# Designing a minibinder against the response regulator MprA

A binder at this site on MprA, a response regulator from Pirellulaceae, had to cover a surface made largely of loops and helix ends. Nonpolar side chains lay among exposed backbone groups and opposite charges, so any gain from burying greasy surface had to be weighed against stripping water from polar atoms. All structures and outcomes here were computed, and none came from an assay.

Target sequence: MTPRLLISDDDQALRQSLAEAMERIGFEVILAADGQEAFEVLAVTPVHLALVDVHMPRLSGLQLIERLRESQLQLPCILMSAALDESIRHEAAAMRVFRIIGKPFRLAEIAKTVQLGLAEHYGWAG

Starting binder, 64 residues: MSELIKAIQEVVKNPYDIKTWRRLRRRAREEGISLEEVRRIMQENGVPRFDSNMIISYLAFMMQ

Backbone model:
């Protein structure tokens, strides 16, 4: 099967740039504009990995992941954050977030991290 | 057993259609088979590791 990603970020330009970069690698992408939309999509759509902004309307990225863990969905998640402090790192570790990436980032850094997450969680070989 | 294998193959072909996953869940429940047995059957039938890891992860969630 082809890897499928959820990309959830309320910044439309960034969301679109990430989607284009992942599609260029050969991944399928589903988009969400906020944490509530992301949660609703994930309830009915299987995906391999979620790339999630921390700061989103309705549900934050951490609140989204907390709800996923409460539902026992072990979806690997990569958090994107403009502010990486010890509080965010501690919460992310408690919810078994795969990686946290600081904004601004390069699209190549995200692509490498996604591929690493697919390899570690599913045995993806590229 | 052969219906379970067919359900697995349907998920592999159409992993984005939740109906294939619901049929797989139904077959696994009807046969009373553990997730560990589903993994073994997939390995014995040549299902790639990437596909089997995804199937076990999501099926575990769906069988809650």

The binder met the target mainly through its fourth helix, with further contacts from its second helix, the loop before that, and its C-terminus. Each trial edited the best design so far and was compared with it. Edited residues always belong to the binder, and the partners they touch belong to the target.

## Trial 1: Pro15 to Gly and Arg49 to Gln

Pro15, in a loop, rested on the target's Met1, while Arg49, in the fourth helix, only grazed Tyr122. The pair ranked about level with the start and was not kept. Gly15 left Met1 and brushed Arg4, Gln49 stayed at the fringe of Tyr122, and the binder's Tyr16 lost its packing on Arg4. Neither original side chain seemed essential.

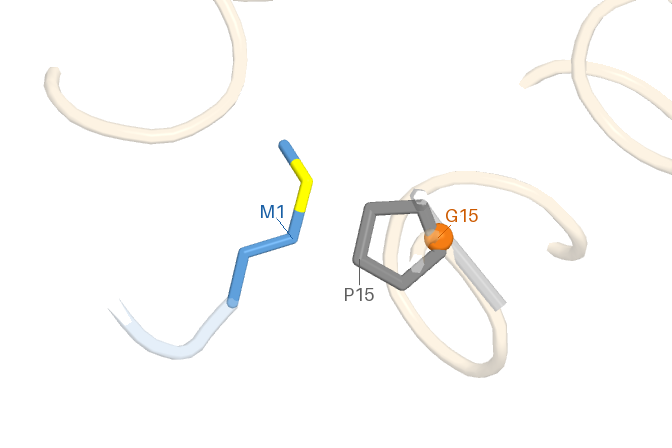
Pro15 to Gly beside Met1, with the old side chain gray, the new one orange and target residues blue. In every panel, a dashed line is a polar contact in that particular model; the text follows the consensus of the predictions, so the two can differ.

## Trial 2: Gln64 to Leu

The C-terminal Gln64 lay against the target's Gln72 and hydrogen-bonded to it. Leucine was predicted to weaken binding. It packed on Ser71 and Gln72, but its side chain could not hydrogen-bond, probably a poor trade beside such polar partners.

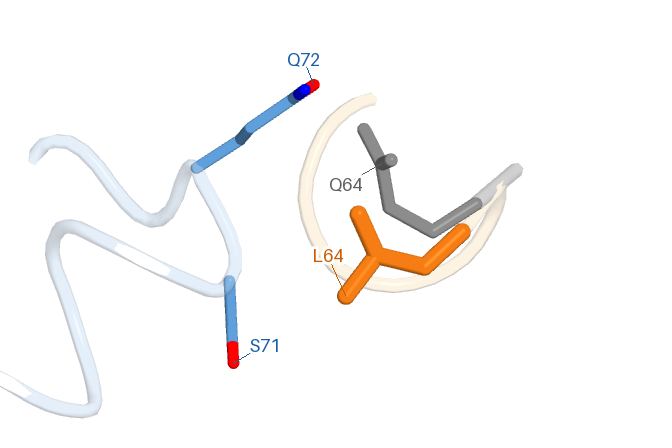
Gln64 to Leu near the target's Ser71 and Gln72, with the old binder laid onto the new pose.

## Trial 3: Phe61 to Leu

Phe61, late in the fourth helix, covered the target's Ser71 and Leu73. The leucine variant ranked far worse, and no reliable complex emerged. Leucine is also hydrophobic, so the ring's reach or flat face may have been what counted.

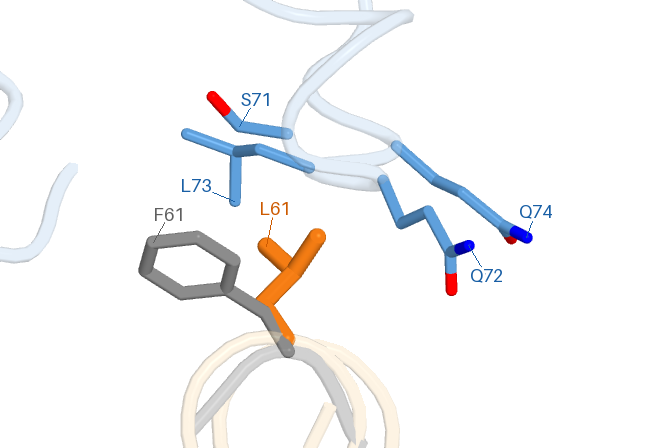
Phe61 to Leu, overlaid on the earlier pose, with the target's Ser71, Gln72 and Leu73.

## Trial 4: Phe50 to Leu and Asn53 to Asp

Both positions lay in the fourth helix. Phe50 sat among the target's Met1, Pro3, His48, Tyr122 and Trp124, and Asn53 packed on Tyr122 and hydrogen-bonded to its backbone. Together the edits were expected to hurt.

Leu50 kept the same neighbors and added a backbone hydrogen bond to His48. Asp53 still touched Tyr122 but lost its bond, as would be expected if asparagine had been the donor. Elsewhere, the binder's Arg49 and Tyr58 gained backbone partners while its Ile18 and Met54 lost packing. The cost could not be assigned to either edit.

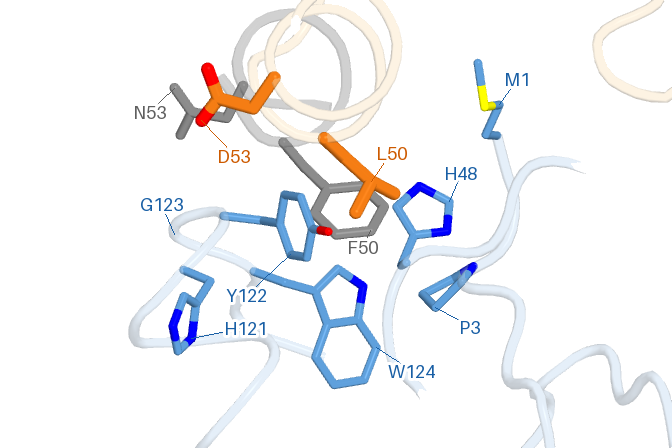
Phe50 to Leu and Asn53 to Asp among the target's Met1, Pro3, His48, Tyr122 and Trp124.

## Trial 5: Phe61 to Ile

This edit put a branched side chain where the ring had met the target's Ser71 and Leu73. Predicted binding weakened sharply, and the binder's placement became uncertain. As with leucine, a smaller aliphatic group apparently could not replace the ring.

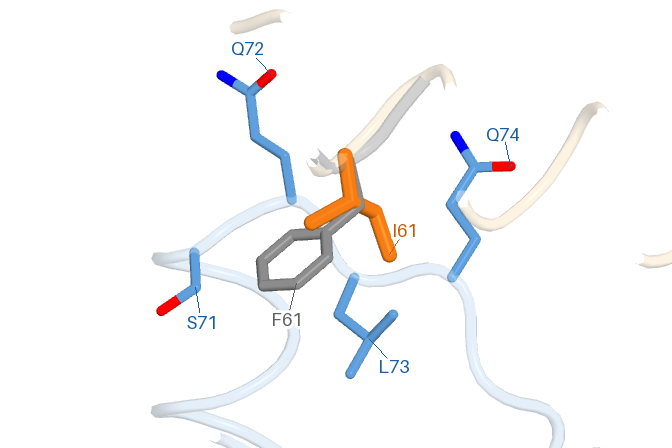
Phe61 to Ile, overlaid on the earlier pose, beside the target's Ser71, Gln72 and Leu73.

## Trial 6: Asn53 to Phe and Ser57 to Glu

Asn53 bonded to the backbone of the target's Tyr122, and Ser57, a turn further along, lightly touched Gln74 and Tyr122. The combination ranked much worse and gave no trustworthy pose. Losing the bond, crowding Tyr122 or burying a charge could each have contributed.

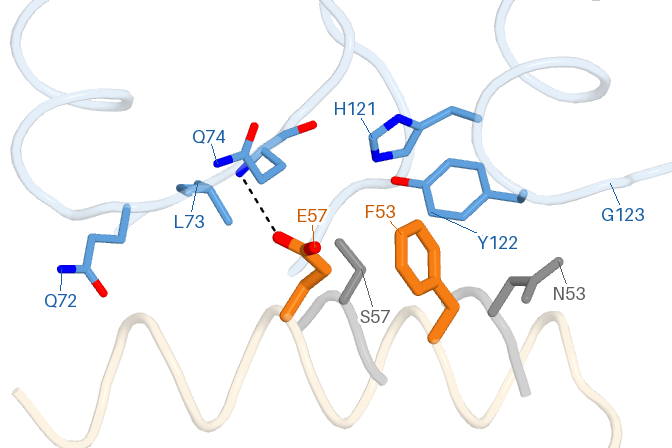
Asn53 to Phe and Ser57 to Glu near the target's Gln74 and Tyr122.

## Trial 7: Asn53 to Gln

Here the amide that bonded to the target's Tyr122 was moved out by one methylene. The change was predicted to weaken binding. Gln53 packed on Tyr122 without the hydrogen bond, and a new bond from the binder's Tyr58 to the Val47 backbone did not compensate. The amide probably needed asparagine's exact length.

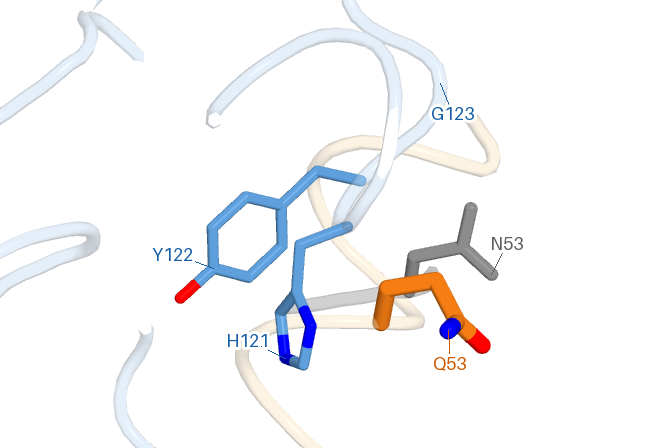
Asn53 to Gln beside the target's His121, Tyr122 and Gly123.

## Trial 8: Phe50 to Val

Phe50 occupied the cluster around the target's His48, Tyr122 and Trp124. Valine was expected to hurt badly, and no dependable binding mode was found. It was probably too short to span a space that leucine had still reached across.

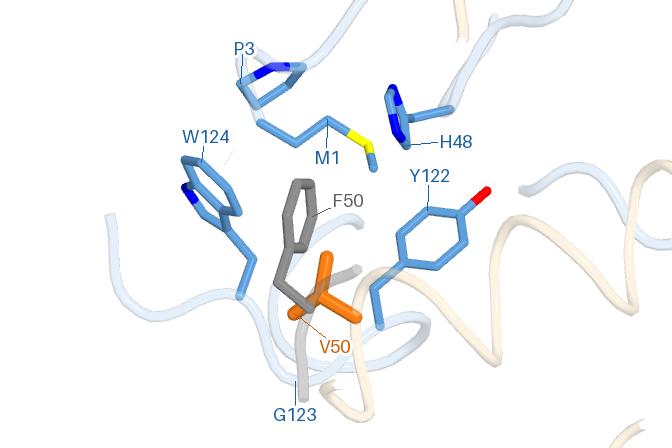
Phe50 to Val amid the target's Met1, Pro3, His48, Tyr122 and Trp124.

## Trial 9: Asp51 to Trp

Asp51, in the fourth helix, packed on the target's Met1 and hydrogen-bonded to its backbone. With tryptophan the design ranked far worse and could not be placed reliably. A bulky indole likely fitted poorly where a small acceptor had met the target's N-terminus.

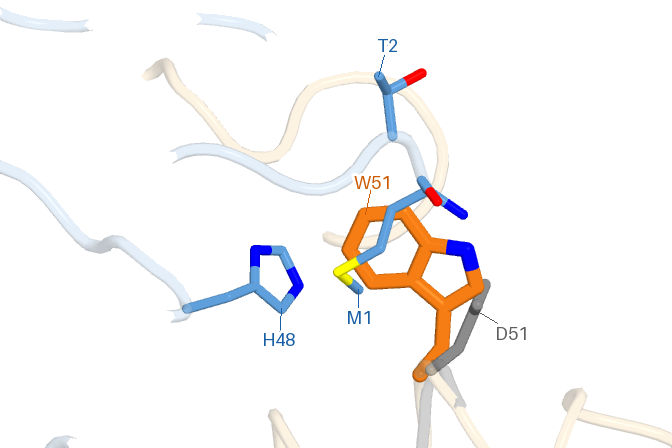
Asp51 to Trp, overlaid on the earlier pose, with the target's Met1, Thr2 and His48.

## Trial 10: Tyr58 to Thr

From the fourth helix, Tyr58 bridged the target's Pro46 and Leu73. Threonine was predicted to weaken binding greatly, leaving the pose unresolved. It offered a hydroxyl but presumably lacked the reach to cover both nonpolar partners.

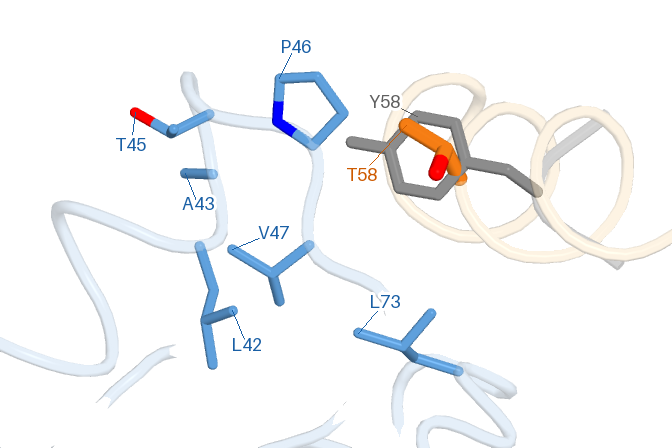
Tyr58 to Thr near the target's Pro46, Val47 and Leu73.

## Trial 11: Arg49 to Tyr and Gln64 to Glu

Arg49 skimmed the target's Tyr122, and Gln64 hydrogen-bonded to Gln72. This pair ranked much worse, without a credible complex. Both edits made the binder more negative, but no contacts were available to explain the result or separate their effects.

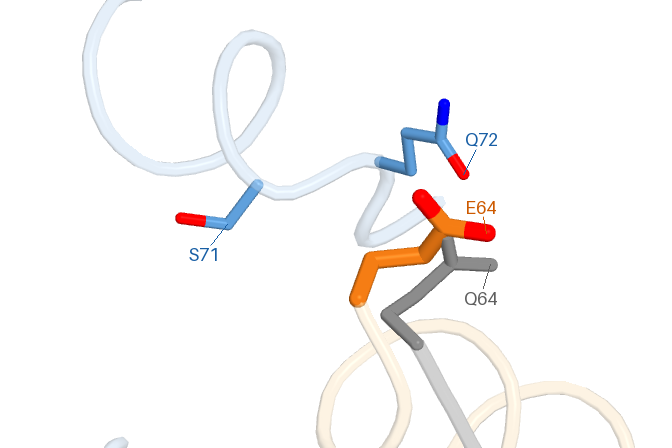
Gln64 to Glu beside the target's Ser71 and Gln72.

## Trial 12: Tyr16 to Met and Tyr58 to His

Tyr16, in the loop, packed on the target's strand residues Arg4 and Glu28 and bonded to the Thr2 backbone. Tyr58 lay across Pro46 and Leu73. Replacing both was expected to hurt considerably.

Met16 retained only Arg4, and His58 only Pro46. The binder's Phe61 picked up Leu42 and Ala43 while its Ile18 left Pro46, suggesting a shifted fit. Either edit could have been responsible.

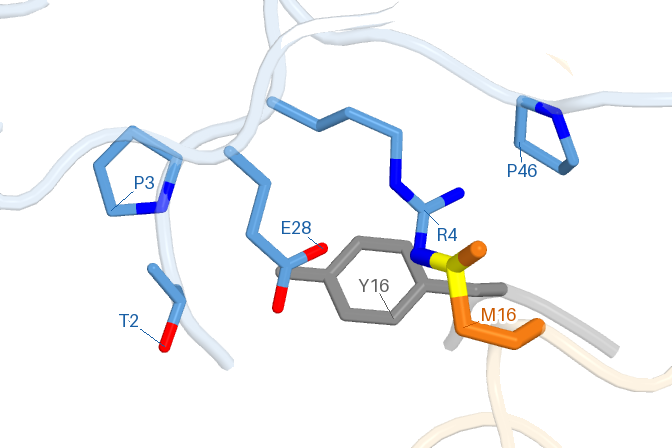
Tyr16 to Met with the target's Thr2, Arg4 and Glu28.

## Trial 13: Phe50 to Ala

This edit removed the ring nestled among the target's Met1, Pro3, His48, Tyr122 and Trp124. The design ranked far worse and had no convincing pose. Together with valine, alanine pointed to a need for a large side chain here.

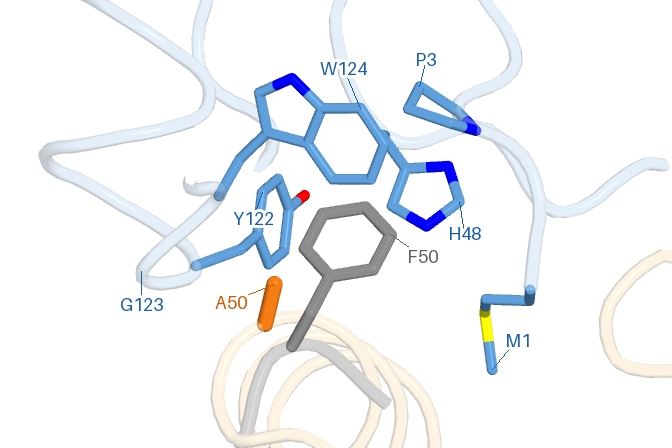
Phe50 to Ala, overlaid on the earlier pose, among the target's Met1, Pro3, His48, Tyr122 and Trp124.

## Trial 14: Tyr16 to Phe

Tyr16, which touched the target's Thr2, Arg4 and Glu28, gave up only its hydroxyl. Binding was predicted to weaken. Phe16 kept Arg4 but lost Glu28 and the bond to Thr2. A purely nonpolar ring seemed ill suited to this charged patch.

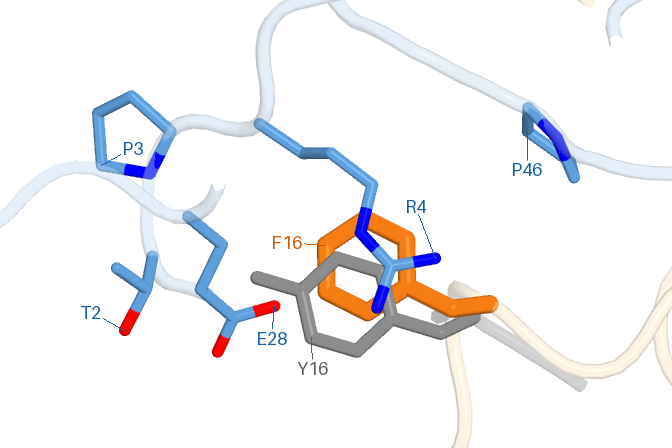
Tyr16 to Phe near the target's Thr2, Arg4 and Glu28.

## Trial 15: Asp51 to Glu

The acid that bonded to the backbone of the target's Met1 was lengthened by one carbon. The variant ranked far worse. Glu51 still touched Met1 but lost the bond. The binder's Asn53 bond and Met54 packing at Tyr122 also disappeared, as did its Ile18 contact with Pro46. The extra length may have displaced the helix, which would fit the result with tryptophan.

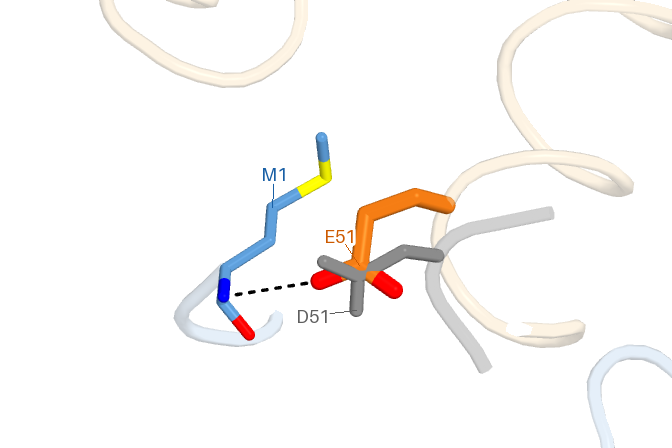
Asp51 to Glu next to the target's Met1.

## Trial 16: Tyr16 to Asp

A short acid replaced the ring that lay on the target's Arg4 and Glu28 and bonded to Thr2. Predicted binding was essentially unchanged, so the starting design remained the best design so far. Asp16 formed a salt bridge with Arg4 but sat near the like-charged Glu28. The bridge plausibly offset that repulsion and the lost tyrosine contacts.

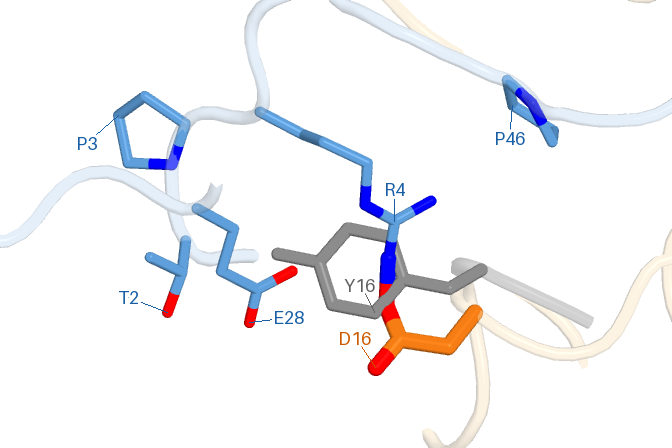
Tyr16 to Asp beside the target's Thr2, Arg4 and Glu28.

## Trial 17: Tyr16 to Lys and Arg49 to Gln

Tyr16 contacted the target's Thr2, Arg4 and Glu28, while Arg49 sat at the edge of Tyr122. The pair was predicted to strengthen binding, and both edits were carried forward.

Lys16 lost the Thr2 bond but packed on Arg4 and Glu28 and formed a salt bridge with Glu28. Gln49 remained peripheral. The bridge was a plausible source of the gain, especially as Gln49 had appeared in the neutral first trial, but neither edit was tested alone.

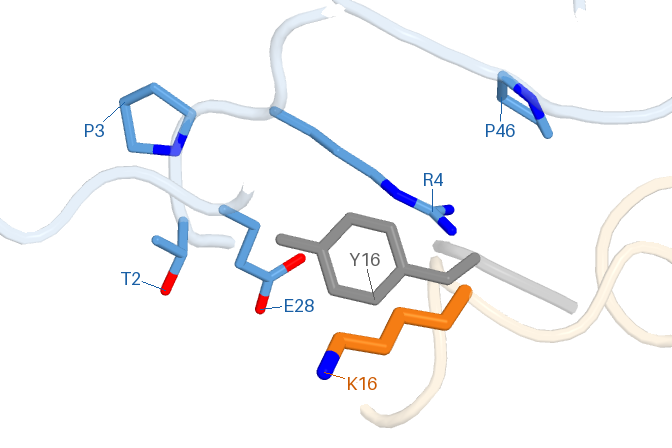
Tyr16 to Lys with the target's Thr2, Arg4 and Glu28.

## Trial 18: Ile18 to Phe and Arg22 to Phe

In the second helix, Ile18 packed on the target's Val44 and Pro46, and Arg22 just reached Val44. The variant ranked far worse than the best design so far and was dropped. Phe18 kept both partners, and Phe22 found no lasting contact. The contacts did little to explain so large a loss, though the added rings may have strained the binder's own packing.

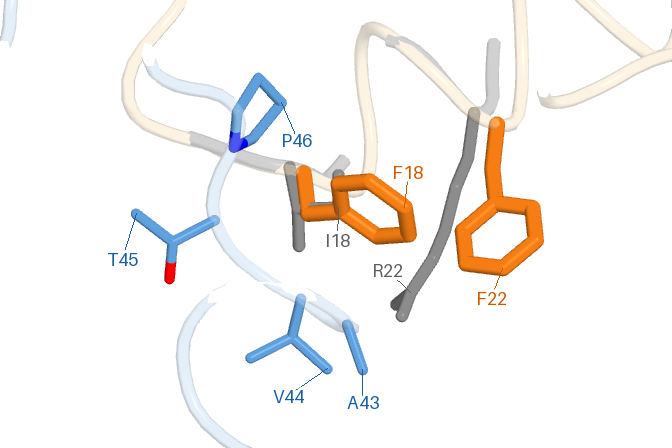
Ile18 to Phe and Arg22 to Phe near the target's Val44 and Pro46.

## Trial 19: Met54 to Phe

Met54, in the middle of the fourth helix, touched the target's Met1, Pro46, Val47, His48 and Tyr122. Phenylalanine was expected to help and was kept. Its partners were the same, so the gain probably came from a larger, more rigid side chain filling the space better.

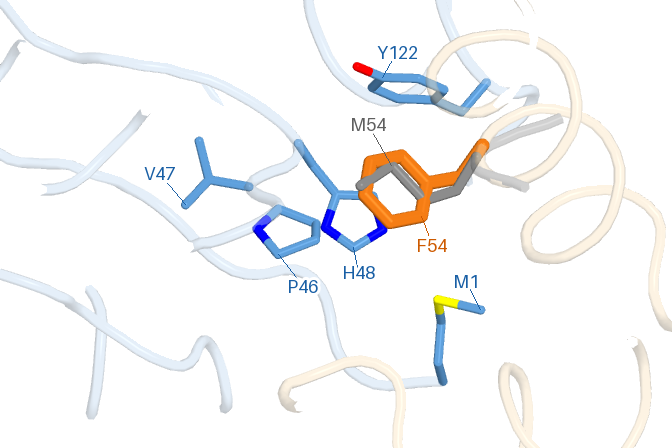
Met54 to Phe among the target's Met1, Pro46, Val47, His48 and Tyr122.

## The final design

The best design overall combined Tyr16 to Lys, Arg49 to Gln and Met54 to Phe. It ranked far better than the start, and its interface was predicted with confidence.

Final binder: MSELIKAIQEVVKNPKDIKTWRRLRRRAREEGISLEEVRRIMQENGVPQFDSNFIISYLAFMMQ

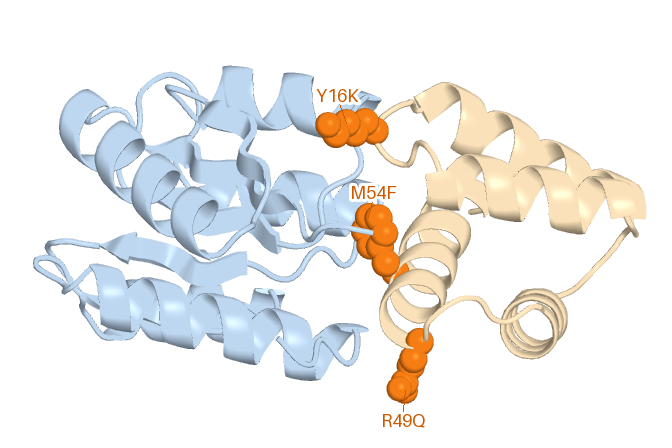
The final complex, with the target pale blue, the binder pale orange and the changed side chains as orange spheres.

## What this target wants from a binder

The predictions favored aromatic side chains along the binder's fourth helix: Phe50 in the target's cluster around His48 and Trp124, Phe54 between Pro46 and Tyr122, Tyr58 across Pro46 and Leu73, and Phe61 on Ser71 and Leu73. The binder's Ile18 and Trp21 added packing on Pro46.

They also favored short polar residues facing the target's backbone, with Asp51 at Met1 and Asn53 at Tyr122. Binder position 16 accepted either charge, and the best design placed lysine there to pair with Glu28, despite the nearby Arg4. At position 64, glutamine was preferred to leucine, although its hydrogen bond was absent from the final model.

The changes to avoid, by these predictions, were shrinking the rings at binder positions 50, 58 and 61, lengthening the side chains at 51 and 53, making position 16 purely nonpolar, and adding rings at 18 and 22 together.